# Side-chain requirements of a minibinder interface with an *Amphritea atlantica* ATPase

The target was the histidine kinase-, DNA gyrase B-, and HSP90-like ATPase from *Amphritea atlantica*.

Target sequence: MLRSEEQSDKERYQLIVDNEMLRISQIIDNATALMRGKPVDPWQYLSPATHLQSLYQQYQLRLTSTGCQLCVQTTLNDKYWYPKLAVELVLLNLLDNARKYAPGHLVTMAAGLEDNELFFSVNNCRQQAVDSPYAIAPAGLGLGLQTCQRLAAQFDGRLDMKMTDSGRHYKLYLPILKRDPPC

Starting minibinder sequence: MTKEEILEAWRNRYQGDPAELQEALEHFIEVLLRYPNRAEIDDPEDKVIADAFLEIAAELEAEAQ

Folding the sequences together gives this model.
């Protein structure tokens, strides 16, 4: 009985740590890809809806294992020029920040157009009030919001955050580039 | 931190205090933002951070094989 409960708790804690290290590994991979890249145009022409669905597939299980649910809500299927790897770095870090405050929260990724700007958003909303044994967040590795704001500014964007009683709302804005599609 | 200290923090990431690795990662992102490419890094501490994380990325690739 006691050894079984201690073994189960250790296994759950190890799973949480392993998932954090996989997340940090992906941040490192994305950041080193940006560093290693030749002076190649960091702007890529892609669909935000397809891109967010791909991120959903990569991260759904990690968020679920820490007590969060992830969904994607966007109909923005057209293609836009935006800095794919930089957006991924910001969004991955916003997902981690939402997780830290959000055991039992629904986390929603979206993209859209607002005032002639492209945006990506991460919102969390309390879904249930009951604390989970998986709600004990390990000390997280990740980027601070200030660093994400500077990354957005590098591409003439900005990152806004609003805190509400039910959660946090993050919005990354980027300019819409008037560029011809690739051949 | 030295390159060796960053690599040691990465290799012991499951046992150590994550705050040191967190600070090193934030520094790496600042280096990424400051320089257009690796060859133009001129601050010794910035170069150490870049070299460390590029080596970590190589270790991650080897582990995925």
């Amino acid at each position: 009985m006691l050894r079984s409960e201690e073994q189960s708790d250790k296994e759950r804690y190890q799973l949480i740590v392993d998932n954090e290290m996989l997340r940090i590994s992906q941040i490192i991979d994305n950041a080193t890809a940006l560093m290693r890249g030749k002076p190649v145009d960091p702007w890529q022409y892609l669909s935000p809806a397809t891109h967010l669905q791909s991120l959903y597939q990569q991260y759904q299980l990690r968020l679920t294992s820490t007590g969060c649910q992830l969904c994607v809500q966007t109909t923005l299927n057209d293609k836009y020029w935006y800095p794919k790897l930089a957006v991924e770095l910001v969004l991955l870090n916003l997902l981690d920040n939402a997780r830290k405050y959000a055991p039992g929260h629904l986390v929603t990724m979206a993209a859209g157009l607002e005032d002639n700007e492209l945006f990506f958003s991460v919102n969390n909303c309390r879904q249930q009030a009951v604390d989970s044994p998986y709600a004990i967040a390990p000390a997280g590795l990740g980027l601070g919001l200030q660093t994400c704001q500077r990354l957005a500014a590098q591409f003439d964007g900005r990152l806004d955050m609003k805190m509400t009683d039910s959660g946090r709302h993050y919005k990354l804005y980027l300019p819409i580039l008037k560029r011809d599609p690739p051949c | 931190m030295t390159k060796e200290e960053i690599l040691e923090a990465w290799r012991n990431r499951y046992q150590g205090d994550p705050a040191e690795l967190q600070e090193a990662l934030e520094h790496f992102i600042e280096v990424l933002l400051r320089y257009p490419n690796r060859a133009e890094i001129d601050d010794p501490e910035d170069k150490v951070i870049a070299d460390a994380f590029l080596e970590i990325a190589a270790e991650l690739e080897a582990e995925a094989q």

All structures and effects on binding were predicted computationally, and none was measured in an experiment.

## The binder's second and third helices

The first step, L54F in the binder's third helix, was predicted to be neutral. The binder could not be placed reliably on the target with either leucine or the larger phenylalanine, so there were no contacts to compare. The starting design remained the parent sequence.

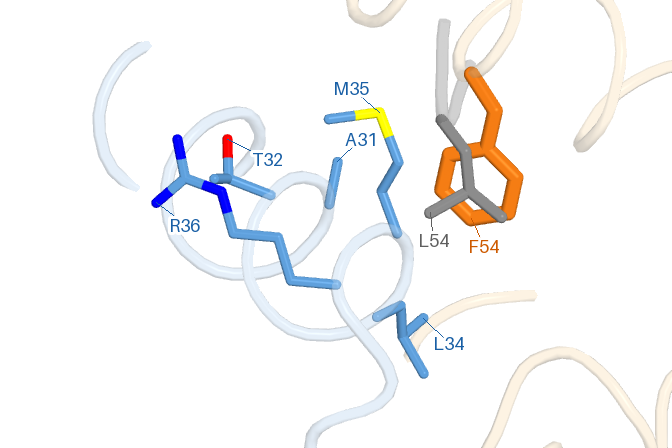
The L54F change, with the old side chain in gray, the new one in orange, and target residues including Thr32, Met35 and Arg36 in blue. Throughout, dashed lines are the polar contacts of just the one model drawn; the text counts only contacts that most of the models share.

Q22Y, in the second helix, was expected to help greatly and entered the parent sequence. The binder now adopted a defined position, with its Tyr22 hydrogen-bonded to target Glu20 and resting against that residue, Ile24 and the target loop at Ala139, Gly140 and Leu141. Tyrosine probably suited this mixed site because it offers a polar tip together with a broad ring, which glutamine lacks.

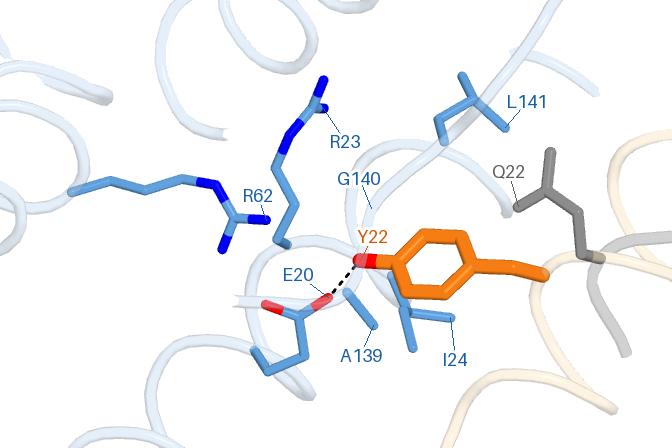
Q22Y beside target Glu20, Ile24, Ala139, Gly140 and Leu141.

Farther along the same helix, L33V was predicted to be highly beneficial and was also kept. Binder Leu33 had lain against target Arg150 and Leu151; valine retained both and added Thr147. Elsewhere, binder Leu54 reached target Arg36, while binder Pro18 left target Met21. The shorter, β-branched side chain may have let the helix settle more snugly.

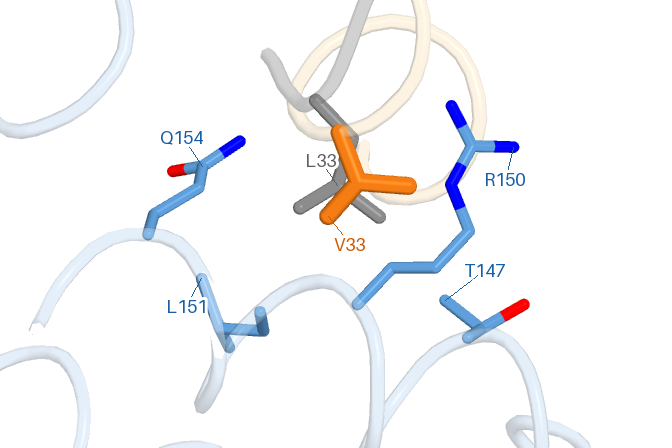
L33V with target Thr147, Arg150, Leu151 and Gln154.

The next step, L54Q, was expected to hurt and was discarded. Leucine at this third-helix position had packed against target Thr32 and Arg36, whereas glutamine only grazed them and Met35. A polar amide was presumably a poorer partner for the nonpolar portions of those side chains.

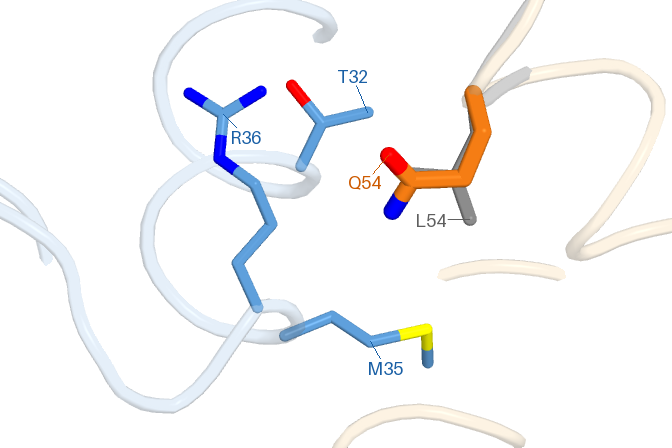
L54Q near target Thr32, Met35 and Arg36.

V33F was predicted to be severely damaging, and the parent sequence kept its valine. Binder Val33 had fitted against target Thr147, Arg150 and Leu151, but with phenylalanine no dependable arrangement of the complex emerged. Together with the earlier advantage of valine over leucine, this suggested that the site had little room for bulk.

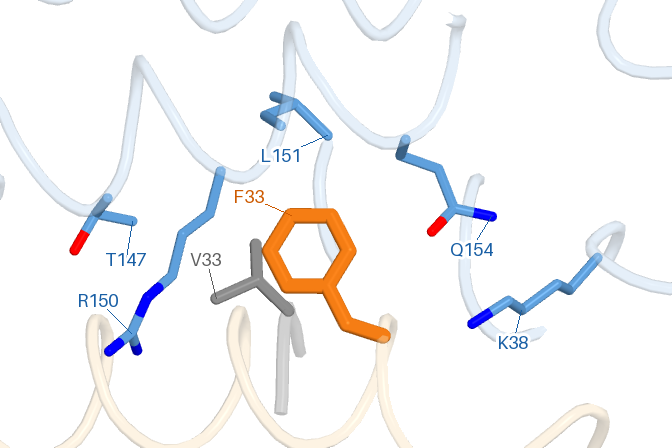
V33F among target Thr147, Arg150, Leu151 and Gln154.

A strongly deleterious effect was also predicted for F53N, in the third helix, and the change was dropped. Binder Phe53 had covered target Ile28, and with the small, polar asparagine the binder's placement became uncertain. The ring may have mattered both for this hydrophobic contact and for holding the binder's own helices together.

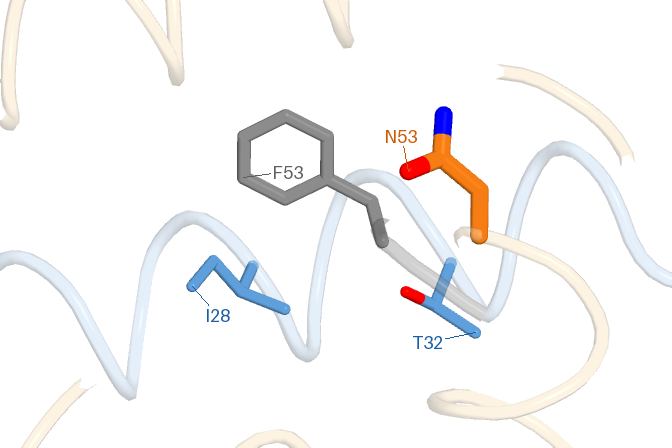
F53N opposite target Ile28 and Thr32.

## The second helix and its flanking contacts

The paired second-helix changes Y22I/H27R were expected to hurt considerably and were not retained. In this parent sequence, binder Tyr22 hydrogen-bonded to target Glu20 and Arg62. Isoleucine lost these bonds and the packing against target Glu20, Ala139 and Leu141, keeping only Ile24 and Gly140, although binder Pro18 regained target Met21. Neither histidine nor arginine at binder position 27 touched the target consistently. Loss of the tyrosine was therefore the likelier cause, though the changes were not separated.

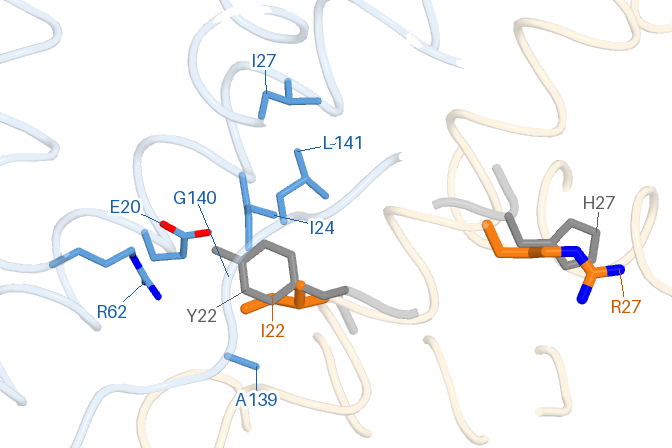
Y22I/H27R with target residues including Glu20, Ile24, Arg62 and Gly140.

R13P/L60M was predicted to be advantageous, and both changes were carried forward. In the loop after the binder's first helix, Arg13 had touched target Met21, and proline added Val17. In the third helix, binder Met60 kept leucine's contact with target Ser25 but not with Ile28. Binder Trp10 gained target Met21, binder Tyr14 moved from Met21 to target Gln14 and Val17, and binder Leu25 lost target Leu141. Proline may have stiffened the loop in a shape that matched the target helix, but neither change could be credited alone.

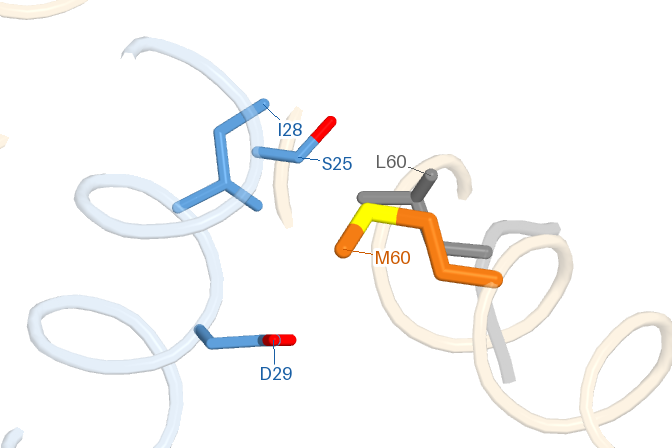
L60M beside target Ser25, Ile28 and Asp29.

Shortening two second-helix side chains with I29V/L32V was predicted to be deleterious, so the parent sequence stood. Binder Ile29 had spanned target Leu141 and Leu143, whereas valine reached only Leu143. Binder Val32 still met target Ala31, Leu34 and Met35, but the backbone hydrogen bond from this position to target Gln154 disappeared. Binder Leu25 and Ile56 also withdrew from target Ile28, and binder Leu54 exchanged target Arg36 for Met35. The smaller pair seemed to loosen packing well beyond its own site.

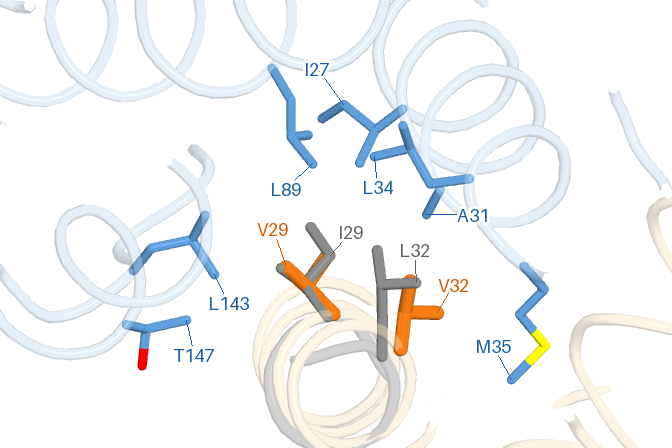
I29V/L32V with target residues including Ala31, Leu34, Met35 and Leu143.

## The site between target Glu20 and the Ala139 loop

Y22F was predicted to be highly damaging and was rejected. Without the hydroxyl, binder residue 22 lost its hydrogen bond to target Glu20 and its packing against Ala139 and Gly140, while the ring stayed on Ile24 and Leu141. Binder Glu26 also lost its hydrogen bond to the backbone of target Gly142, and binder Ile29 traded target Leu141 for Thr147. The hydroxyl thus appeared to help align the helix with the target loop.

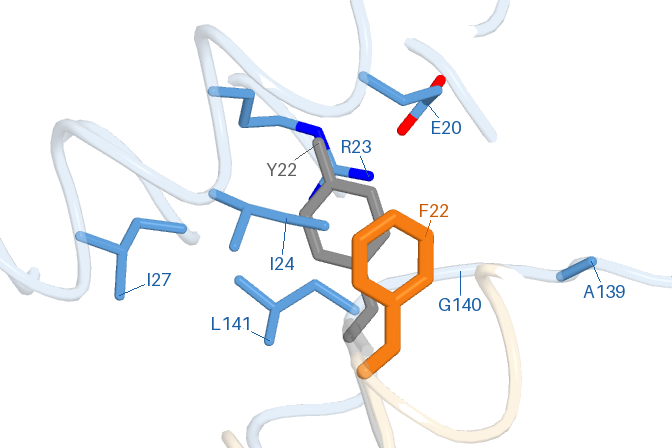
Y22F near target Glu20, Ile24, Ala139, Gly140 and Leu141.

Y22R was likewise expected to hurt greatly, leaving tyrosine in place. Arginine formed a salt bridge with target Glu20 and a hydrogen bond to the backbone of Ala139, but of the tyrosine's packing partners it kept only Gly140. Binder Glu26 and Ile29 lost target Leu143 and Leu141, respectively. Favorable polar interactions apparently could not replace the ring's coverage of nonpolar surface.

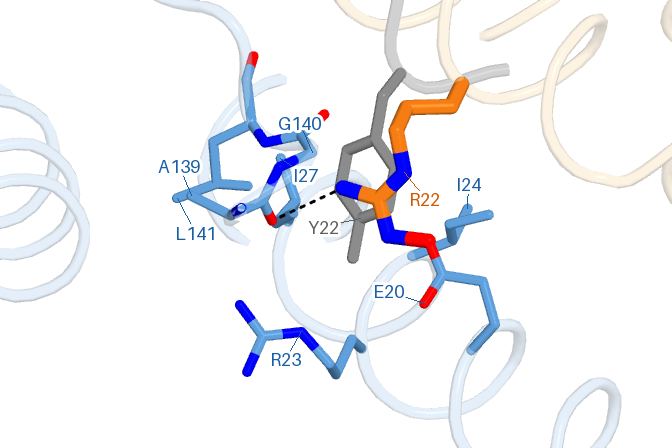
Y22R with target residues including Glu20, Ile24, Ala139 and Gly140.

## The two ends of the second helix

I29V/V33T was predicted to be tolerated, with no clear gain, and was not adopted. Binder Val29 again kept target Leu143 and lost Leu141. Binder Thr33, similar in shape to valine, preserved the packing against target Arg150 and Leu151 and the backbone hydrogen bond to Gln154, and added a hydrogen bond to Arg150. This result hinted that L32V had been the costlier part of I29V/L32V, although threonine might instead have offset a penalty from Val29.

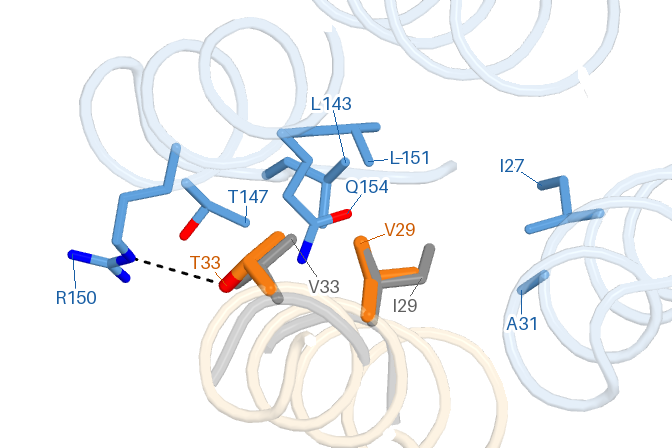
I29V/V33T alongside target Leu143, Arg150, Leu151 and Gln154.

For P36S, in the loop after the second helix, the predicted effect was neutral, and the parent sequence was unchanged. Binder Pro36 had only brushed target Met35, and serine made no lasting contact, as would fit a position at the margin of the interface.

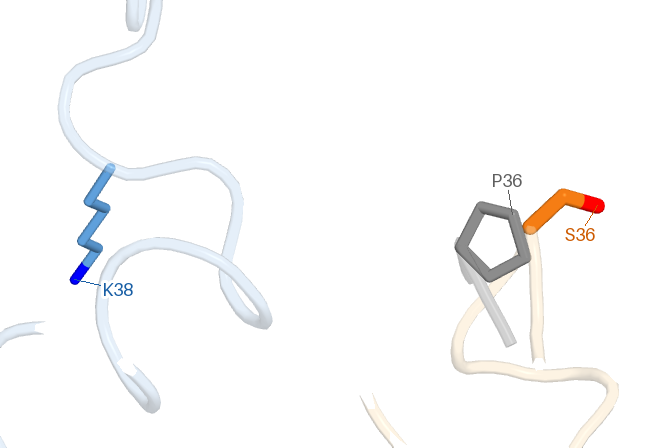
P36S with target Lys38.

P18V/Y22N was expected to hurt and was set aside. Binder Pro18, at the start of the second helix, had rested on target Glu20, whereas valine merely skimmed Val17, Glu20, Met21 and Ile24. Binder Asn22 replaced the tyrosine's contacts with a hydrogen bond to target Arg23. Binder Glu26 gained a salt bridge to target Lys100, and binder Val33 touched target Thr147, but binder Leu25, Glu26 and Ile29 lost target Ile28, Leu143 and Leu141, respectively. The missing ring plausibly contributed, though the contacts did not establish why the penalty was milder than for other replacements of Tyr22.

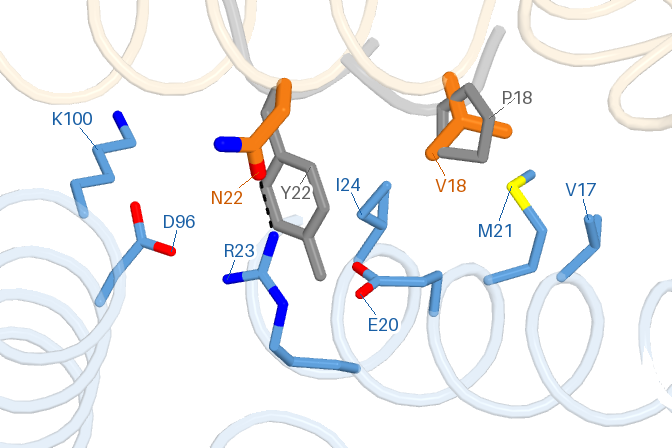
P18V/Y22N among target Val17, Glu20, Met21, Arg23 and Ile24.

P18Y was predicted to be neutral and was not taken up. Tyrosine kept the proline's contact with target Glu20 and extended to Val17 and Ala139. The contacts alone did not explain why this wider reach brought no advantage.

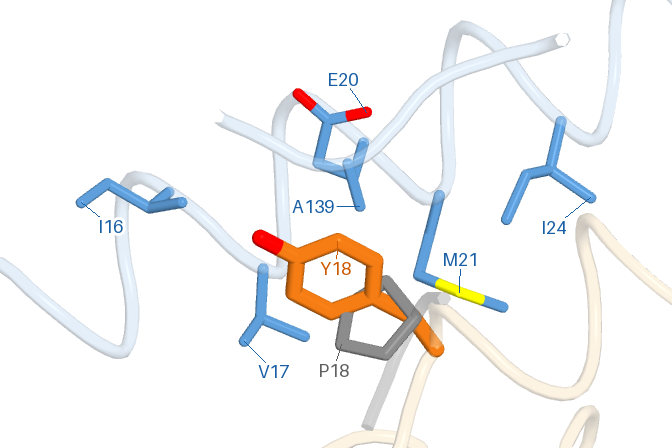
P18Y beside target Val17, Glu20 and Ala139.

## The interface as a whole

The best design carried R13P/Q22Y/L33V/L60M. It was predicted to bind far better than the starting design, and its interface was modelled with confidence.

Final sequence: MTKEEILEAWRNPYQGDPAELYEALEHFIEVLVRYPNRAEIDDPEDKVIADAFLEIAAEMEAEAQ

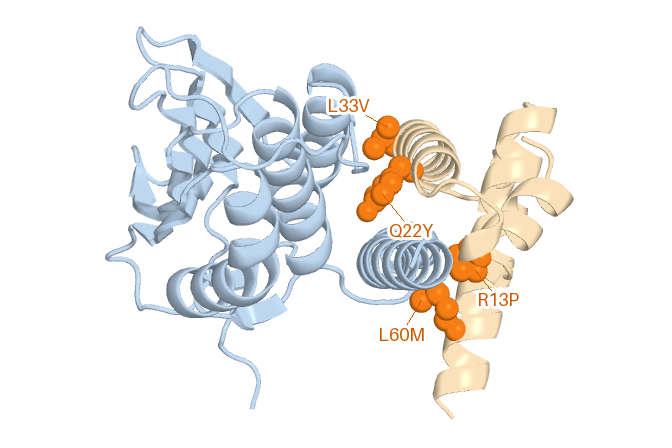
The whole final complex, with the target in pale blue, the binder in pale orange and the side chains that differ from the start as orange spheres.

The predictions favored a binder that laid a largely nonpolar second helix along the target, anchored by tyrosine at position 22. That site appeared to need both a ring for target Ile24 and the Ala139 loop and a hydroxyl for target Glu20. Binder position 33 favored a small, β-branched residue against target Arg150 and Leu151: valine, or threonine when accompanied by I29V. Between these positions, binder Leu25, Phe28, Ile29 and Leu32 covered hydrophobic target residues from Ile27 to Met35, together with Leu141 and Leu143.

On the flanks, the predictions favored hydrophobic side chains at binder position 53, against target Ile28, and at position 54, against target Thr32 and Arg36. Binder Pro13 and Met60 were favored as a pair, while positions 18 and 36 accepted tyrosine and serine, respectively. The predictions argued against replacing binder Tyr22, adding bulk at position 33, shortening positions 29 and 32 together, or placing polar amides at positions 53 and 54.